Client: The target is a nucleoid-associated protein from Bacillota: MNMQQMVQSMQKLQRQYEKEHKLLEEKEFTYTANSAIKLTLKGDMTFVSLEFLDKDILDKENADIISDMIKLAYDHIKEEINKAEEEIASKFKVPGGFGF

The starting design is a 94-residue minibinder: SIEGASSALIAALMNVLLSIVQSAVERYLRRAAAAGEKVEGGKVPPVPAERKFLKKLLAMLRKGLAVLSKRKGPDDPQVQRFKKRIEKHERNVA

Predicted starting complex, target first:
């Protein structure tokens, strides 16, 4: 592969890489903590919804428990998004063994 | 090899590679902002995802910079602009 072909291949890689990431940013990620709350975020971390599956948990005595469940769900979703980004990167390799 | 390419083609490749790295940094910043996270002191936080891939692109950028620096001199304005952009991203991807 000559250098001109390498530049063109990298331009195509750039466009496809950006397309994959736009799709990831729009994807919804959901986690249910303890069968009690269901958090949904988009891949860009924007908030979609928080659903209480067990409404009896909505009591002032449970404030710390609810906070912990939301934190757990949030952290799980962050990890799923990070894994998805790593998988995108793993698909995209520099073409050919040119001169490096 | 890169040494056999024109300086214009090397610069074109370097701009594409920098665009990919910059987009990854910008995605991370947008994600942090959407989550309500603060960016400390104007510094771009490390990009934890994609790190291995981005480090490979930065290594290619360093090779291109070395060739341009040898041809044009290390004080050439284009060489210095590339060097500053590469150093910025090396810190962010470290």
């Amino acid at each position: 592969m000559n250098m001109q072909q390498m530049v063109q291949s990298m331009q195509k890689l750039q466009r496809q890489y950006e397309k994959e990431h736009k799709l990831l940013e729009e994807k919804e990620f959901t986690y249910t903590a303890n069968s009690a709350i269901k958090l949904t975020l988009k891949g860009d971390m924007t908030f979609v919804s928080l659903e209480f599956l067990d409404k009896d948990i909505l009591d002032k005595e449970n404030a710390d428990i609810i906070s912990d469940m939301i934190k757990l769900a949030y952290d799980h979703i962050k990890e799923e998004i990070n894994k998805a980004e790593e998988e995108i990167a793993s698909k995209f390799k520099v073409p050919g063994g040119f001169g490096f | 090899s890169i040494e056999g390419a024109s300086s214009a083609l090397i610069a074109a490749l370097m701009n594409v590679l920098l665009s990919i790295v910059q987009s990854a940094v910008e995605r991370y910043l947008r994600r942090a902002a959407a989550a309500g996270e603060k960016v400390e002191g104007g510094k771009v936080p490390p990009v934890p995802a994609e790190r291995k891939f981005l480090k490979k692109l930065l290594a290619m950028l360093r090779k291109g910079l070395a060739v341009l620096s040898k041809r044009k001199g290390p004080d050439d304005p284009q060489v210095q602009r590339f060097k500053k952009r590469i150093e910025k991203h090396e810190r962010n991807v470290a």

What is the site like?

Consultant: Everything said here about structures and binding is computed, not measured. The binder's first helix runs from a hydrophobic patch around target M3 and M10, past Y17 and H21, to the acidic E25 and E85. Its second helix reaches target F92, V94 and F100.

Client: Trial 1 changes the binder's I to L at position 2 and K to Q at position 56. What happens?

Consultant: I2 rests on target F100, and K56 on target V94. The pair is predicted to stabilize the complex greatly, so this becomes the parent sequence, the base for further replacements. L2 meets target M3, Q56 only grazes V94, and binder R27 gains a salt bridge to target E85. Neither replacement can be credited alone.

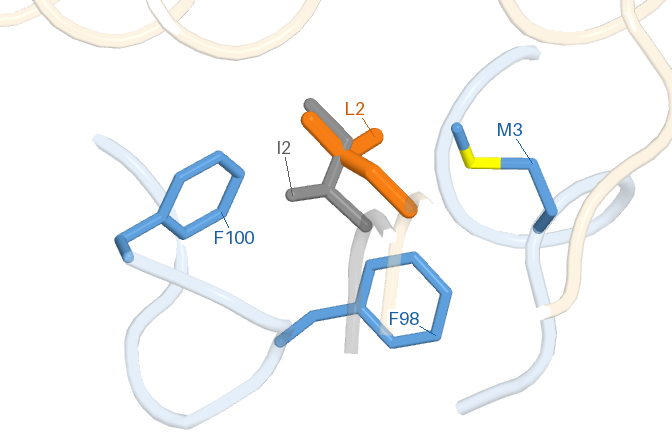
I to L at position 2, with the old side chain gray, the new one orange, and target M3, F98 and F100 blue. Each close-up shows one of several predicted models, with close polar atoms joined by dashes; the text follows the consensus of the predictions, so the two can differ.

Client: What about trial 2, A to L at position 12 and I to L at position 20?

Consultant: A12 brushes target V7, while I20 lies against target Q14 and Y17. Computed binding goes down sharply, and no reliable pose emerges. Added bulk at 12 or altered branching at 20 could be responsible.

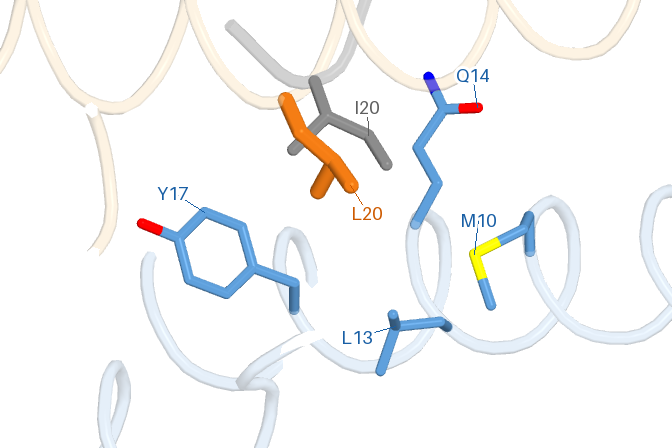
I to L at position 20, with target M10, L13, Q14 and Y17.

Client: Trial 3 is R to E at position 27.

Consultant: R27 hydrogen-bonds to target H21, lies against E25 and forms a salt bridge with E85. The replacement is predicted to destabilize the complex severely. The binder's placement becomes uncertain, plausibly because a negative charge now faces acidic neighbours.

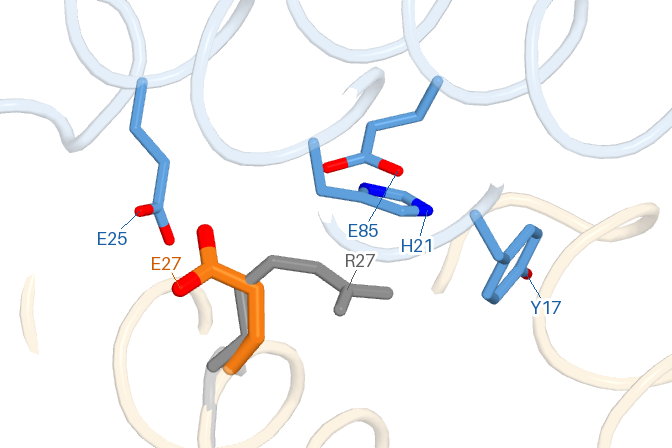
R to E at position 27, overlaid on the earlier pose, with target H21, E25 and E85.

Client: And trial 4, M to F at position 60?

Consultant: M60 nestles against target V94 and F100. The modelled interface deteriorates badly. F60 keeps no lasting target contact, although binder L13 gains target V7. Flexible methionine may fit this target loop better than a rigid ring.

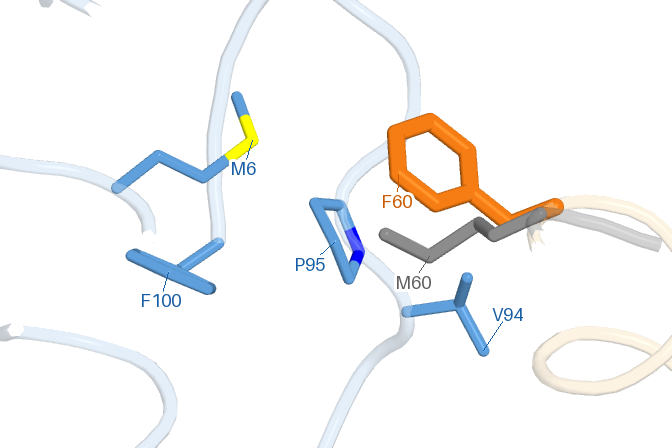
M to F at position 60, with target M6, V94 and F100.

Client: Trial 5 pairs R to Q at position 27 with E to D at position 37.

Consultant: R27 has its salt bridge to target E85, and E37 has one to target K78. Computed binding goes down steeply, with no dependable pose. Glutamine lacks the charge and aspartate has less reach, so either bridge might suffer.

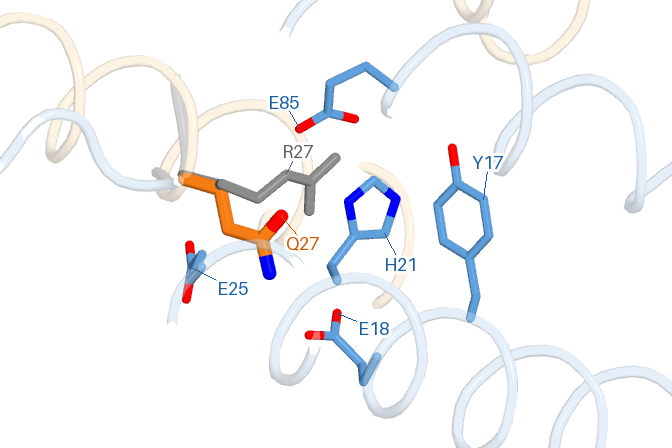
R to Q at position 27, overlaid on the earlier pose, with target H21, E25 and E85.

Client: How does trial 6 fare, with E to D at position 50?

Consultant: E50 hydrogen-bonds to target Y17 and sits near the like charge of target E85. The modelled interface deteriorates greatly, leaving the arrangement unresolved. Since the charge is unchanged, the shorter side chain may simply fail to reach Y17.

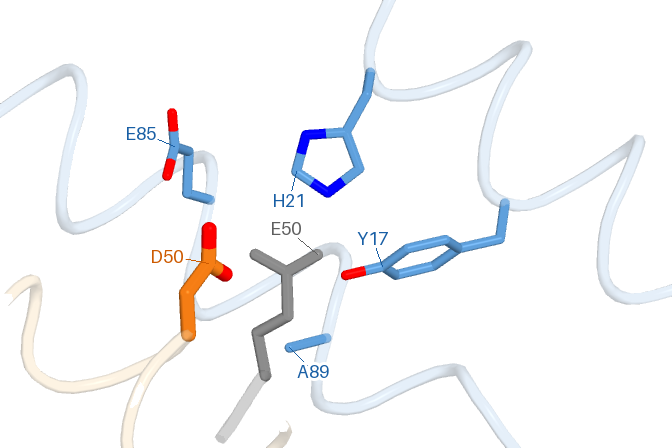
E to D at position 50, with target Y17, H21 and E85.

Client: Trial 7 has I to V at position 10 and V to A at position 16.

Consultant: I10 skims target M3, while V16 sits against target M10, Q11 and Q14. Together the replacements are predicted to destabilize the complex strongly, and no clear pose remains. Lost packing at 16 seems the likelier cause, though it is not isolated.

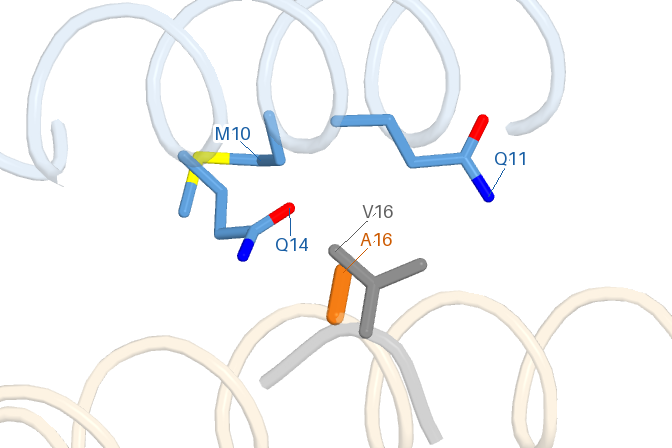
V to A at position 16, with target M10, Q11 and Q14.

Client: What of trial 8, R to I at position 31?

Consultant: R31 leans on target M45 and forms a salt bridge with E85. Computed binding goes far down, and the binder cannot be placed reliably. Isoleucine offers hydrophobic surface, but presumably lacks the reach and polar tip this spot favors.

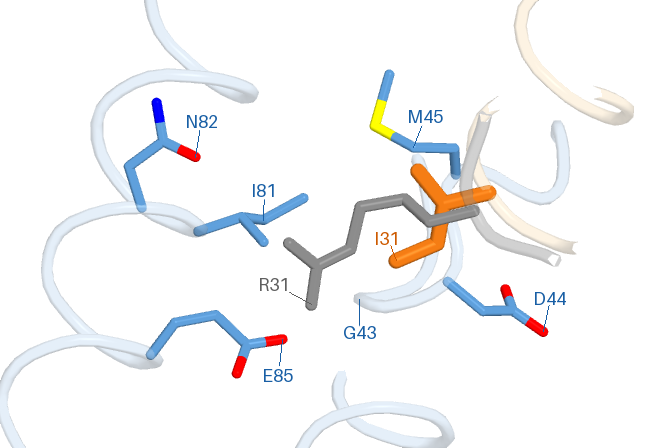
R to I at position 31, with target M45, N82 and E85.

Client: Trial 9 is Y to Q at position 28.

Consultant: Y28 makes only glancing contact with target E85. The modelled interface deteriorates sharply. Q28 is just as marginal, so local contacts do not explain the result. Farther away, binder L2 and L13 lose target M3, and binder L9 loses target Q4.

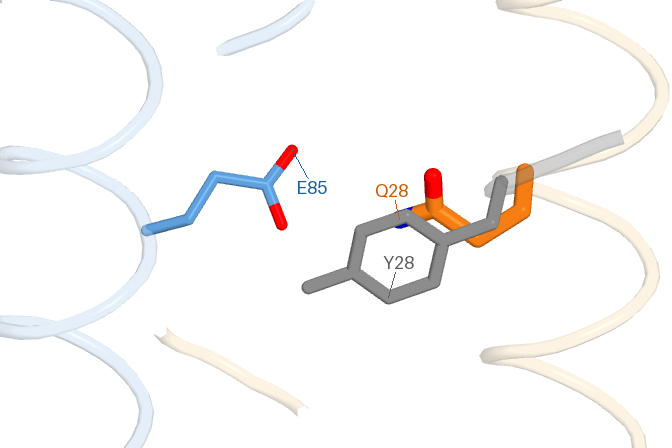
Y to Q at position 28, with target E85.

Client: And R to Q at position 31, in trial 10?

Consultant: The parent sequence has R31 against target M45 and E85. Glutamine is predicted to destabilize the complex greatly, with no trustworthy pose. Polarity alone seems insufficient, which points to length, positive charge or both.

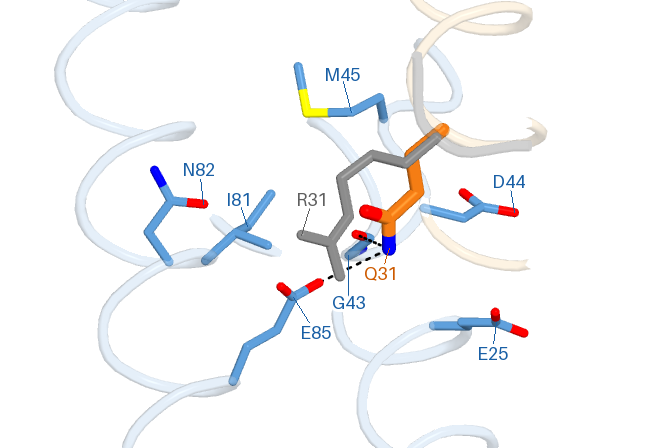
R to Q at position 31, with target M45, N82 and E85.

Client: Trial 11 combines L to V at position 2 and R to M at position 27.

Consultant: L2 touches target M3, and R27 engages target H21, E25 and E85. Computed binding goes down heavily, and the pose is uncertain. V2 may contribute, but every trial replacing R27 is consistent with a need for its charged, hydrogen-bonding tip.

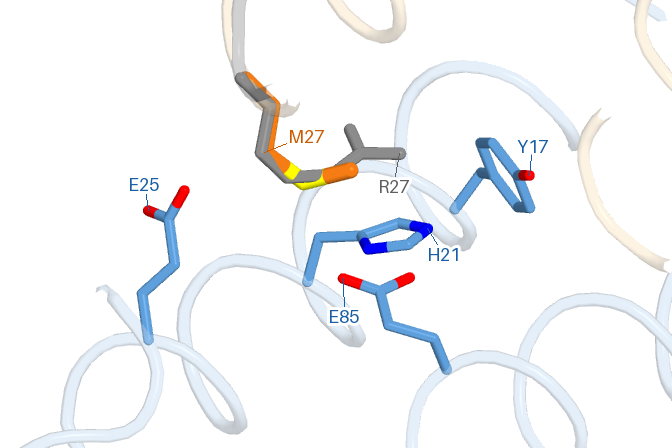
R to M at position 27, overlaid on the earlier pose, with target H21, E25 and E85.

Client: What does R to Y at position 31 do in trial 12?

Consultant: It replaces the arginine spanning target M45 and E85. The modelled interface deteriorates severely. Y31 settles against target E25 and D44 instead, and binder R27 gains a hydrogen bond to target Y17. These apparently cannot make up for the lost packing and charge.

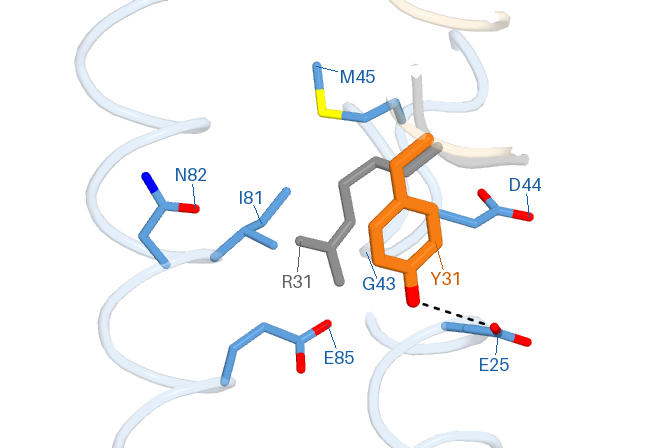
R to Y at position 31, with target E25, D44, M45 and E85.

Client: Trial 13 is I to V at position 20.

Consultant: I20 fits against target Q14 and Y17. Computed binding goes down a long way, without a well-defined pose. Valine is just one carbon smaller, so this suggests a close fit to isoleucine's shape, which would also agree with trial 2.

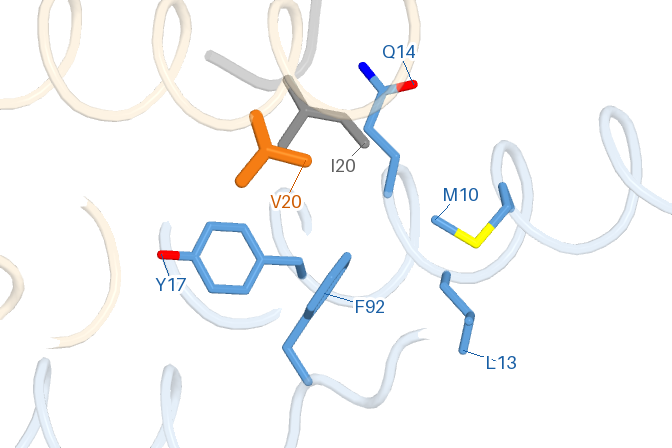
I to V at position 20, with target M10, Q14 and Y17.

Client: How about trial 14, S to F at position 23?

Consultant: S23 hydrogen-bonds to target E18. The modelled interface improves, and this becomes the parent sequence. F23 spreads across target Y17, E18, H21 and K22, while binder A24 gains target Y17 and binder L13 gains target V7 and F98. The surface buried by the ring probably outweighs the loss of serine's hydrogen bond and of the contacts from binder V16 and S19 to target Q14.

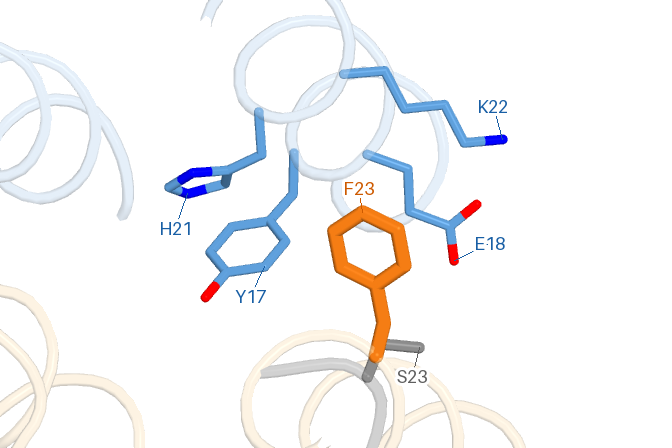
S to F at position 23, with target Y17, E18, H21 and K22.

Client: Trial 15 makes V to I at position 16 and E to S at position 50.

Consultant: V16 now touches target M10 and Q11, while E50 hydrogen-bonds to target Y17 and rests on A89. The pair is predicted to destabilize the complex greatly. I16 adds target V7 and Q14, but S50 loses the bond to Y17. Binder R27 gives up its bonds to target H21 and E85 for a bridge to E25, near the like charge of target K22. Disruption of this polar network may be part of the cost.

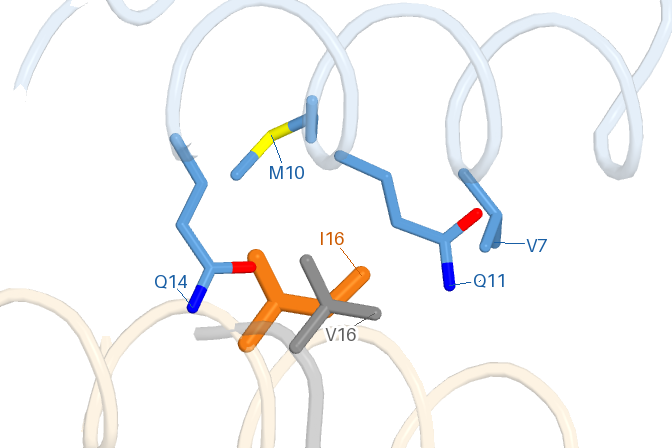
V to I at position 16, with target V7, M10, Q11 and Q14.

Client: Trial 16 has R to K at position 31 and K to R at position 55.

Consultant: In this parent sequence R31 lies on target M45 and hydrogen-bonds to N82, while K55 has no consistent target partner. Computed binding is essentially unchanged, and the parent sequence stays. K31 keeps those contacts and forms a salt bridge with target E85, while R55 remains unengaged. A long, positive side chain seems to be what position 31 needs.

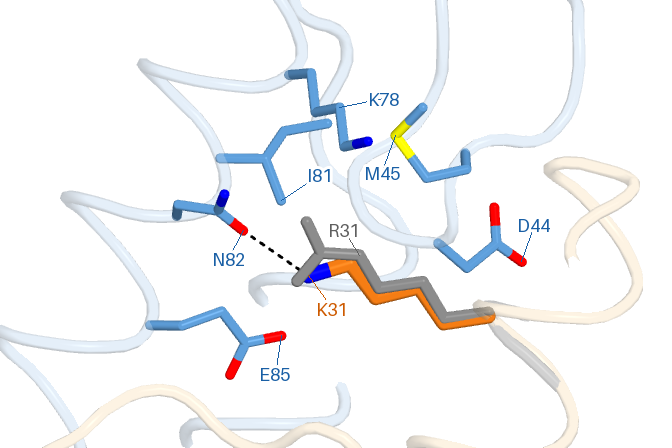
R to K at position 31, with target M45, N82 and E85.

Client: And trial 17, E to S at position 50 alone?

Consultant: E50 contacts target Y17 and A89 as before. Computed binding goes down, though less than in trial 15. S50 hardly reaches either, and binder R27 again loses its hydrogen bond to target H21. As with aspartate, a shorter side chain seems inadequate. The comparison also suggests that I16 adds to the cost in trial 15, despite its extra contacts.

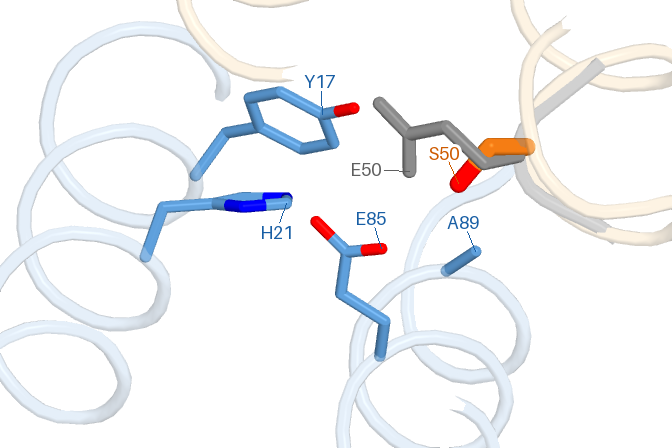
E to S at position 50, with target Y17, H21, E85 and A89.

Client: Which design comes out best overall?

Consultant: The one from trial 14, with computed binding far above the start. It carries I to L at position 2, S to F at position 23 and K to Q at position 56: SLEGASSALIAALMNVLLSIVQFAVERYLRRAAAAGEKVEGGKVPPVPAERKFLKQLLAMLRKGLAVLSKRKGPDDPQVQRFKKRIEKHERNVA

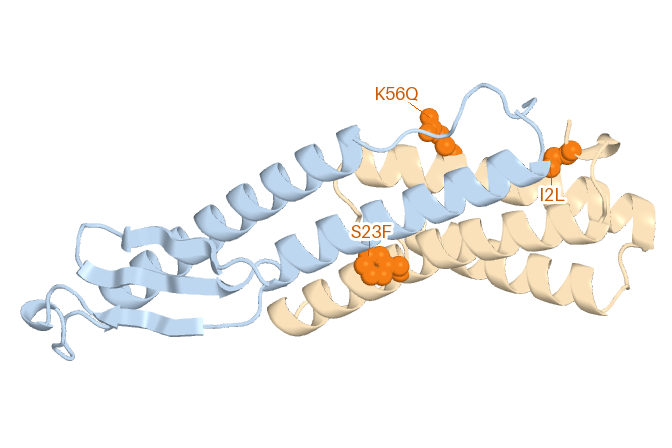
The whole final complex, with the target pale blue, the binder pale orange and side chains that differ from the start as orange spheres.

Client: So what does this target want from a binder?

Consultant: The predictions favor a closely fitted hydrophobic face along the target helix from M3 to K22: binder L13, V16 and I20, followed by an aromatic ring at 23. Flexible M60 suits the target loop around V94 and F100. Toward target E25 and E85, they favor long, positive side chains, with arginine at 27 and arginine or lysine at 31. Glutamate at 50 supplies the reach to hydrogen-bond to target Y17.

They disfavor removing the positive charge at 27 or 31, shortening the side chain at 20 or 50, and putting phenylalanine at 60. Tyrosine at 28 is also favored over glutamine, although it scarcely meets the target.